Engineer: The target is ribosomal silencing factor RsfS from Deltaproteobacteria bacterium.
Target sequence: MKNTQASLPSTELVLTCARAAIDKKANHSLIYEVGKLGAFTDYFLITSGASDRQVRAIADAIHRLGREKGMGHPKMEGFDEGRWVLIDFGSVVIHVFHDDIREFYDLESLWTDAPRLGIPAEYYASQGATSAASSSSSSSRA
Starting binder sequence: MKKIKFSKEQIEELRELFLEIVKEGDDEIQDEVYKLIEELEDNEGDSKKLIKQIRKILKFIEKKFPEIFAKYFERFLIIMARAVE
Every structure and every binding outcome discussed here comes from a structure prediction model; none has been measured in an assay. The starting design is the incumbent, the running best that each mutant is compared with. Does mutating phenylalanine 6 to asparagine, in a loop, together with alanine 70 to asparagine, on helix 4, weaken or strengthen binding to the target?

Analyst: Neither; predicted binding holds steady, and the incumbent stays. At position 6, both side chains only graze the target's Tyr105. At position 70, alanine makes slight contact with the target's Gly38, Ala39 and Phe40, while asparagine hydrogen-bonds to the backbone of Gly38 and rests against Gly38 and Ala39. Meanwhile the binder's Glu74 loses its salt bridge to the target's Lys75. Perhaps that loss offsets the new polar contact.

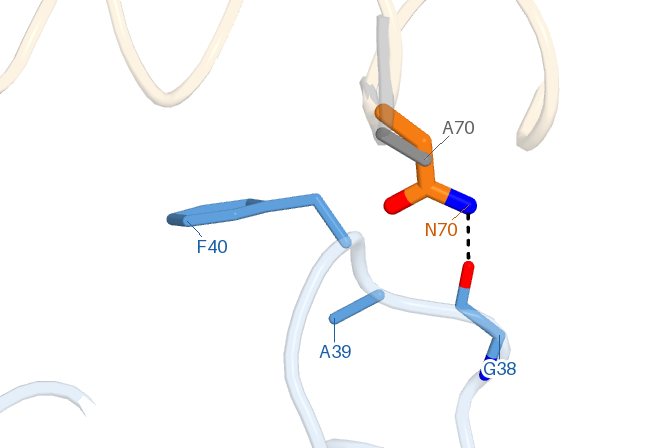
Alanine 70 to asparagine beside the target's Gly38, Ala39 and Phe40, with the old side chain in gray, the new one in orange and the target's residues in blue. Throughout, dashed lines are the polar contacts of just the one model drawn; the description keeps to bonds found in a majority of the models.

Engineer: Thinking about lysine 3 to glutamine for the binder, in the loop near the start of the chain. Worth it?

Analyst: Not for binding; no change is expected, so the incumbent stays. Neither lysine nor glutamine makes a lasting contact with the target. The mutation removes a positive charge, but with no partner for that charge in the model, there is probably little to lose.

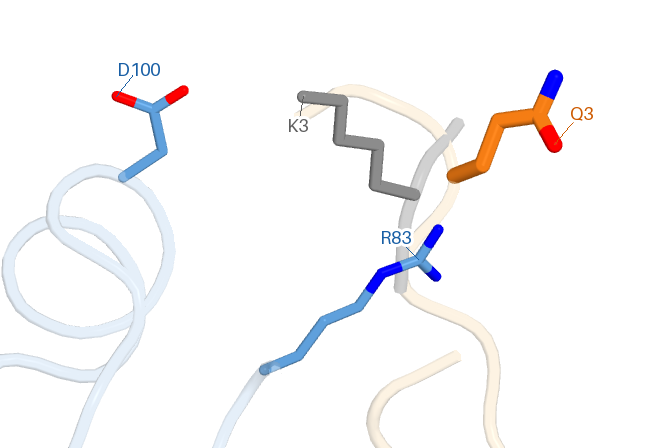
Lysine 3 to glutamine, with the target's Arg83 and Asp100.

Engineer: Would methionine 80 to isoleucine, on helix 4, be considered an affinity-maturing change?

Analyst: No, it is predicted to erode affinity, and the incumbent stays. Met80 lies against the target's Trp84 and Tyr105, two large aromatic residues. The model can't place the isoleucine mutant reliably, so its contacts can't be read. One plausible reason is that isoleucine, shorter and branched, covers those rings less well than methionine.

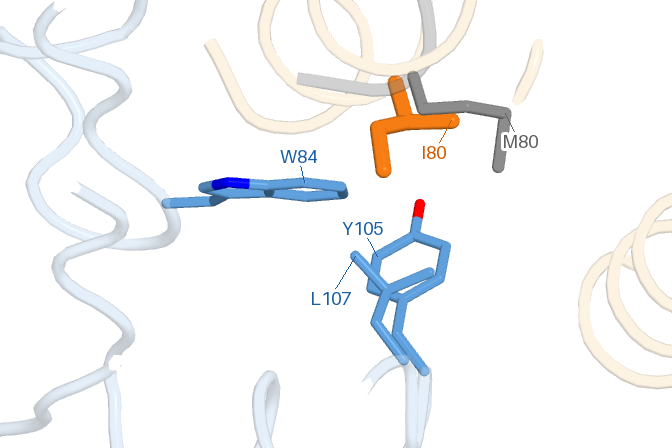
Methionine 80 to isoleucine, laid onto the earlier design's pose, with the target's Trp84, Tyr105 and Leu107.

Engineer: Assuming the alanine 81 to methionine variant were built, next door on helix 4, would it beat the incumbent at binding the target?

Analyst: Most likely, yes; the model ranks it better, and it becomes the incumbent. Ala81 touches only the target's Trp84. Met81 reaches Glu77, Trp84, Val85 and Leu86. Nearby, the backbone of Met80 gains a hydrogen bond to Tyr105, while the binder's Glu74 and Leu77 both lose contact with Phe40. The likely reason for the gain is the greater nonpolar surface methionine offers.

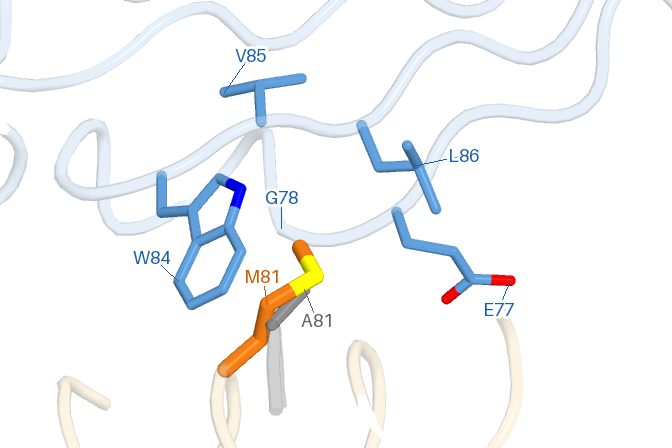
Alanine 81 to methionine, with the target's Glu77, Gly78, Trp84, Val85 and Leu86.

Engineer: Does the pair lysine 59 to serine, on helix 3, and leucine 77 to valine, on helix 4, weaken or strengthen binding?

Analyst: Neither; it's predicted to be steady, and the incumbent stays. Lys59 lies along the target's Leu110 and hydrogen-bonds to Thr112; the shorter serine gives up that bond and only brushes Leu110. Valine 77 keeps leucine's contacts with Trp84 and His95, as might be expected of a similar, slightly smaller nonpolar side chain. Since the two were changed together, their separate effects are unknown.

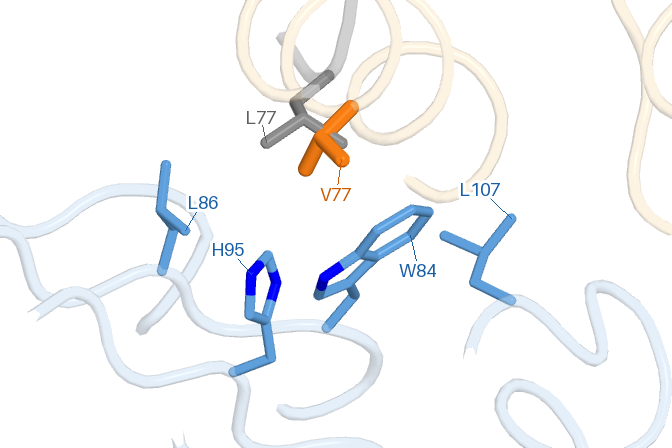
Leucine 77 to valine, with the target's Trp84, Leu86, His95 and Leu107.

Engineer: Thinking about methionine 1 to tryptophan, at the very start of the chain, with proline 66 to isoleucine, on helix 4. Worth it?

Analyst: Probably not; binding is predicted to fall by a large margin, and the incumbent stays. Met1 rests against the target's His98, Asp100 and Ile101, while Pro66 lightly touches Leu37 and Gly38. The model offers no dependable placement for the mutant, so its contacts can't explain the drop, nor can the blame be divided between the two mutations.

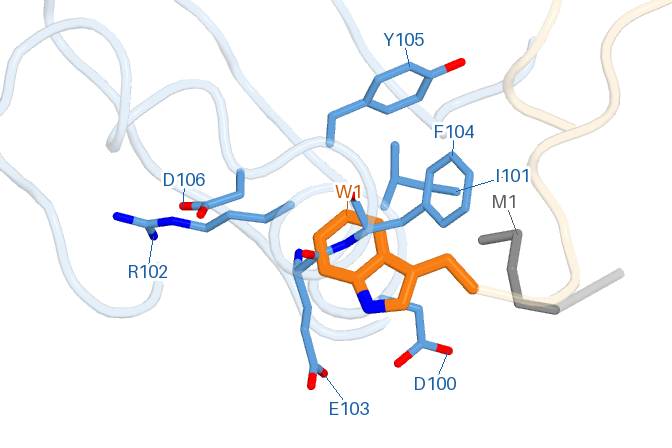
Methionine 1 to tryptophan, laid onto the earlier design's pose, with the target's residues from Asp100 to Asp106.

Engineer: Would glutamate 62 to arginine, on helix 3, be considered an affinity-maturing change?

Analyst: Yes, it is predicted to mature affinity, and it becomes the incumbent. Glu62 has only slight contact with the target's Leu37 and Trp111. Arg62 lies against Trp111, hydrogen-bonds to the backbone of Leu110 and forms a salt bridge with Asp113. The binder's Lys63 loses its own salt bridge to Asp113. Charge probably matters here: a positive side chain suits a spot beside an aspartate better than a negative one does.

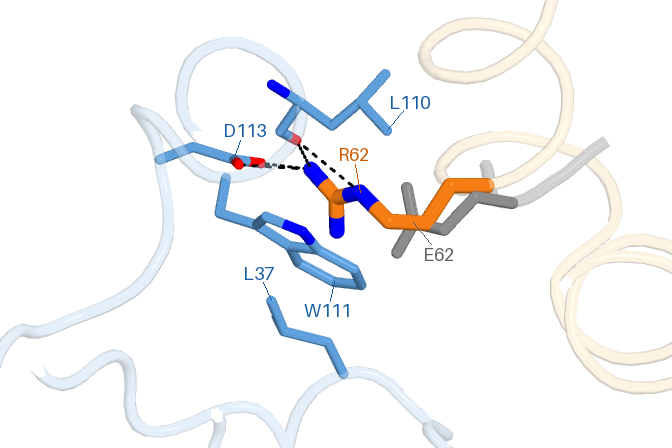
Glutamate 62 to arginine, with the target's Leu37, Leu110, Trp111 and Asp113.

Engineer: Assuming a variant with isoleucine 4 to proline, leucine 77 to tryptophan and alanine 83 to leucine were built, would it beat the incumbent?

Analyst: Probably not; it is predicted to fall short, and the incumbent stays. Proline 4, in the loop, keeps isoleucine's contacts with the target's Ile101 and Phe104. On helix 4, tryptophan 77 gives up Leu107 but adds Phe44, Leu86 and Val93 to Trp84 and His95, and leucine 83 gains Tyr105. The contacts mostly grow, so they don't explain the loss, and the three mutations can't be separated.

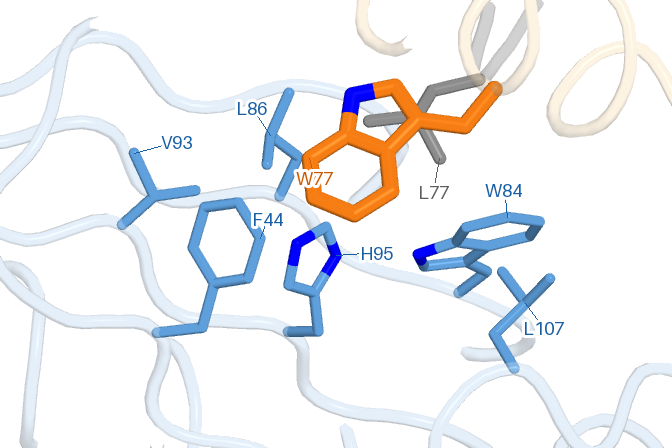
Leucine 77 to tryptophan, with the target's Phe44, Trp84, Leu86, Val93, His95 and Leu107.

Engineer: Does the trio lysine 2 to histidine, in the loop, isoleucine 37 to leucine, on helix 2, and methionine 80 to phenylalanine, on helix 4, weaken or strengthen binding?

Analyst: It strengthens binding, by prediction, and becomes the incumbent. Lys2 has no settled contact, whereas His2 lies against the target's Arg83. Position 37 doesn't touch the target either way. Phe80 keeps Met80's contacts with Trp84 and Tyr105, including the backbone hydrogen bond to Tyr105. An aromatic side chain plausibly suits that aromatic pair, but the trio shares the credit.

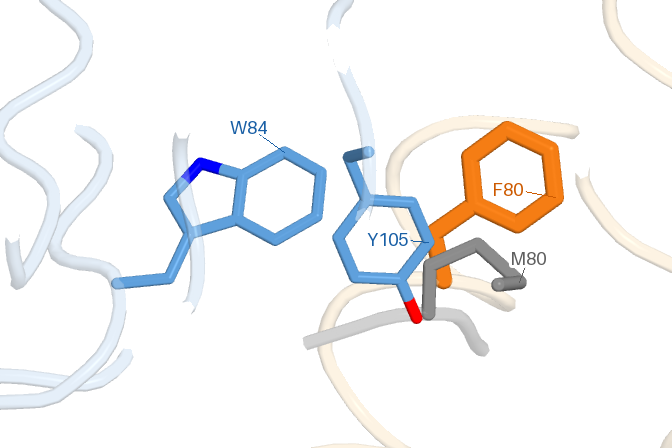
Methionine 80 to phenylalanine, with the target's Trp84 and Tyr105.

Engineer: Thinking about valine 84 to isoleucine, in the loop at the end of the chain. Worth it?

Analyst: Probably, yes. A gain in binding is predicted, and the mutant becomes the incumbent. Val84 rests against the target's Arg83, Ile101 and Tyr105, with a backbone hydrogen bond to Arg83. Ile84 loses that bond but keeps the three neighbors and adds Trp84. The slightly larger nonpolar side chain probably fills this spot better.

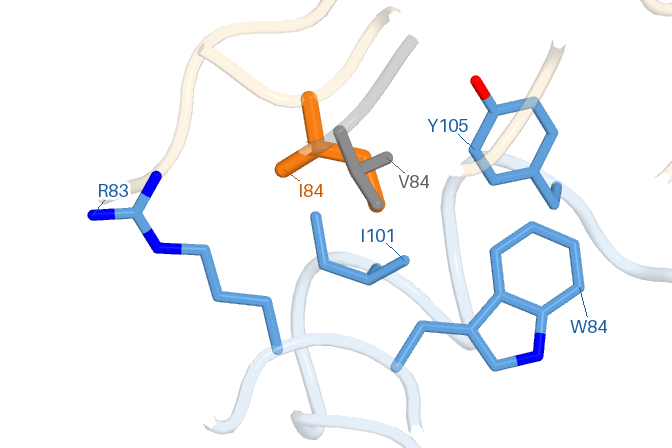
Valine 84 to isoleucine, with the target's Arg83, Trp84, Ile101 and Tyr105.

Engineer: Would isoleucine 4 to valine, in the loop, plus arginine 55 to lysine, on helix 3, be considered an affinity-maturing change?

Analyst: Yes, the pair is predicted to mature affinity, and it becomes the incumbent. Val4 keeps the target's Phe104 and Tyr105 but lets go of Ile101. Lys55 retains arginine's hydrogen bonds to the backbone of Tyr105 and to Ser109, and adds a salt bridge with Asp106 and contact with Leu110. Opposite charges make the Asp106 pairing sensible, though neither mutation was tested alone.

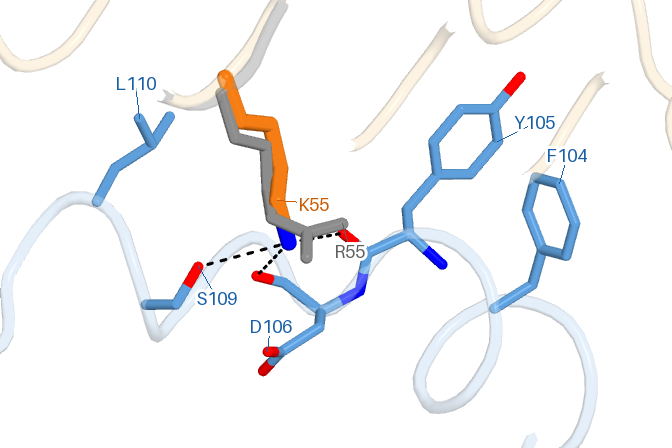
Arginine 55 to lysine, with the target's Phe104, Tyr105, Asp106, Ser109 and Leu110.

Engineer: Assuming the glutamate 74 to lysine variant were built, on helix 4, would it beat the incumbent?

Analyst: Probably not; the model has them even, so the incumbent stays. Glu74 sits near the target's Asp88, negative beside negative. Lys74 replaces that with a salt bridge to Asp88 and touches Phe40 and Leu86. The improved charge match looks favorable, yet the contacts don't show why it brings no gain.

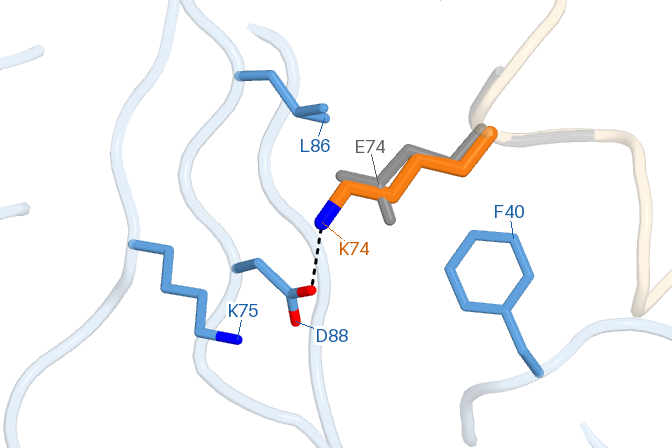
Glutamate 74 to lysine, with the target's Phe40, Lys75, Leu86 and Asp88.

Engineer: Does leucine 36 to valine, on helix 2, weaken or strengthen binding?

Analyst: Neither; predicted binding is steady, and the incumbent stays. Position 36 has no lasting contact with the target before or after. The binder's Leu77 loses its contact with Leu107, with no visible cost. A small nonpolar swap away from the interface would be expected to matter little.

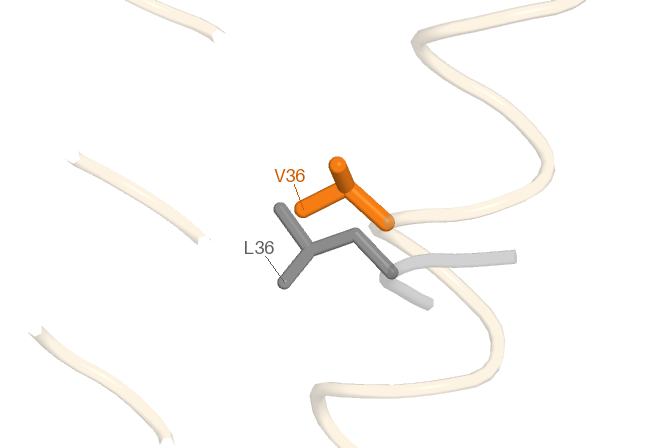
Leucine 36 to valine, with no target residue close enough to be drawn.

Engineer: Thinking about phenylalanine 73 to tyrosine, on helix 4. Worth it?

Analyst: Not for binding; no change is expected, and the incumbent stays. Phe73 sits against the target's Phe44, Leu110 and Trp111. Tyr73 keeps all three and adds a hydrogen bond to Trp111. Both side chains are aromatic, which may be why they perform alike.

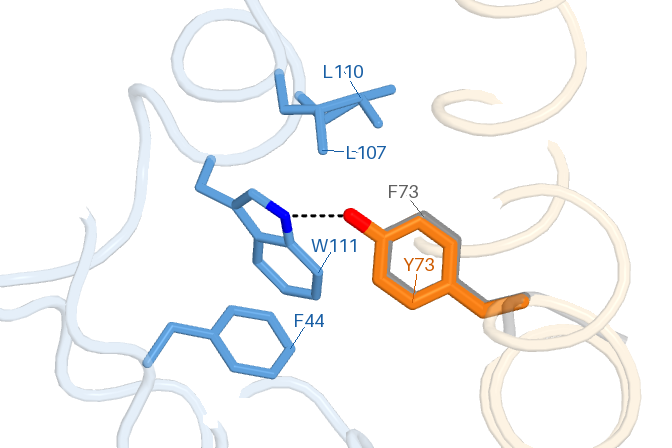
Phenylalanine 73 to tyrosine, with the target's Phe44, Leu107, Leu110 and Trp111.

Engineer: Would leucine 77 to tyrosine, on helix 4, be considered an affinity-maturing change?

Analyst: No, it is predicted to erode affinity, and the incumbent stays. Leu77 touches the target's Trp84 and Leu107; Tyr77 keeps both and adds Phe44 and His95. Contacts alone would suggest a gain, so they don't explain the result. Tyrosine's extra bulk or polarity may carry a cost that they don't show.

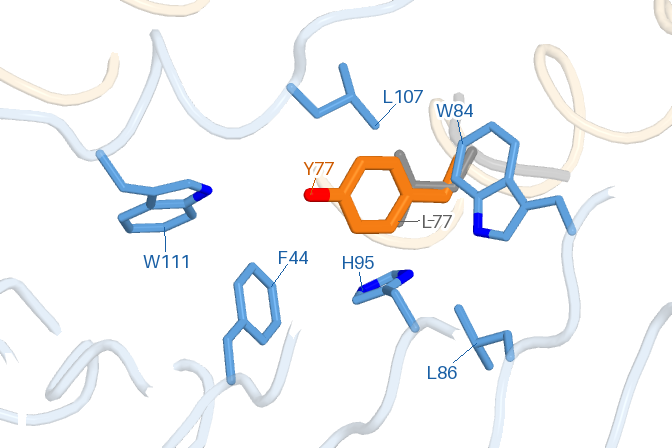
Leucine 77 to tyrosine, with the target's Phe44, Trp84, Leu86, His95, Leu107 and Trp111.

Engineer: Assuming a variant with phenylalanine 73 to tyrosine and methionine 81 to glutamate were built, both on helix 4, would it beat the incumbent?

Analyst: Probably not; they'd be even by prediction, and the incumbent stays. Tyr73 again keeps phenylalanine's contacts and adds the hydrogen bond to the target's Trp111. Glu81 holds on to Trp84 but loses Met81's contacts with Glu77 and Leu86, and sits near the target's own Glu81, a like charge. That looks unfavorable, and the contacts don't make clear why no loss follows.

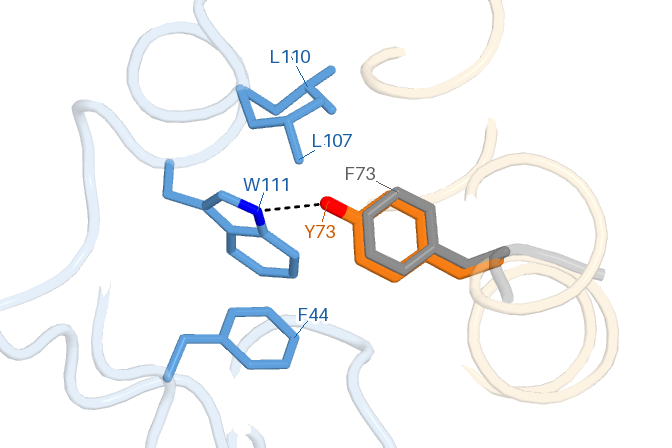
Phenylalanine 73 to tyrosine, in the variant that also changes position 81, with the target's Phe44, Leu107, Leu110 and Trp111.

Engineer: Does combining alanine 70 to glutamate and glutamate 74 to arginine, both on helix 4, with glutamate 85 to aspartate, in the final loop, weaken or strengthen binding?

Analyst: Neither; it's predicted to be steady, and the incumbent stays. Glu70 keeps alanine's contact with the target's Phe40 and adds Ala39. Arg74 forms a salt bridge with Glu77, where Glu74 sat near Asp88. Asp85 gains a backbone hydrogen bond to Arg83. These additions bring no predicted benefit, and the contacts don't say why.

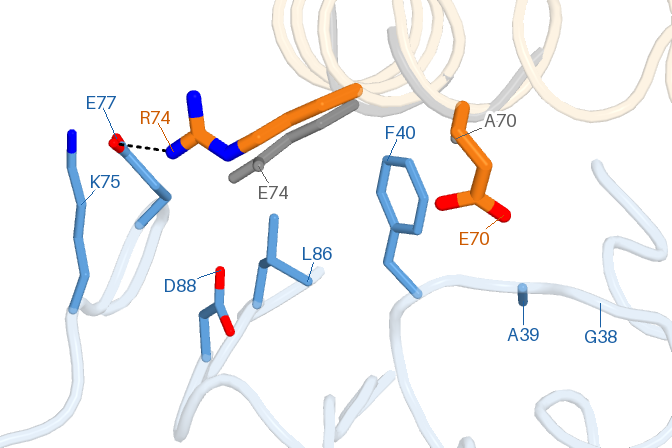
Alanine 70 to glutamate and glutamate 74 to arginine, with the target's Gly38, Ala39, Phe40, Lys75, Glu77, Leu86 and Asp88.

Engineer: Which design stands as the overall best, and what does it carry?

Analyst: It is the mutant that brought in valine 4 and lysine 55. It also carries histidine 2, leucine 37, arginine 62, phenylalanine 80, methionine 81 and isoleucine 84, and is predicted to bind far better than the starting design.
Final binder sequence: MHKVKFSKEQIEELRELFLEIVKEGDDEIQDEVYKLLEELEDNEGDSKKLIKQIKKILKFIRKKFPEIFAKYFERFLIIFMRAIE

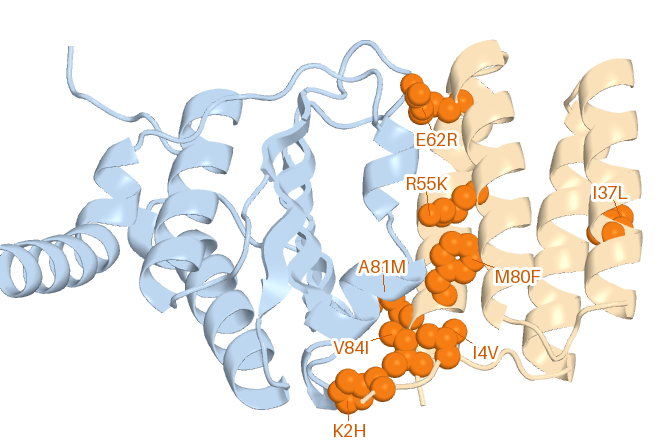
The whole final complex, with the target in pale blue, the binder in pale orange and the side chains that differ from the start shown as orange spheres.

Engineer: So what does this target want from a binder?

Analyst: The predictions favor a nonpolar face over the target's Trp84, Tyr105 and Phe104, edged by positive charge. Position 84 favors isoleucine over valine, and position 81 methionine over alanine, though glutamate at 81 came out even when paired with tyrosine 73. At 80, avoid isoleucine; phenylalanine is promising, but its gain was shared. At 77, keep leucine: tyrosine is predicted to hurt, tryptophan appeared in a losing trio, and valine was tolerated alongside serine 59. Position 73 accepts phenylalanine or tyrosine against Trp111.

On helix 3, arginine 62 is the clearest charge lesson, reaching Asp113 and the backbone of Leu110. Position 55 wants a positive side chain near Asp106; lysine's edge over arginine came together with valine 4. Position 74 tolerates either charge, so a new salt bridge there promises little. Be wary of changing positions 1 and 66 together, since that pair had the largest predicted loss. Above all, more contacts don't guarantee better predicted binding.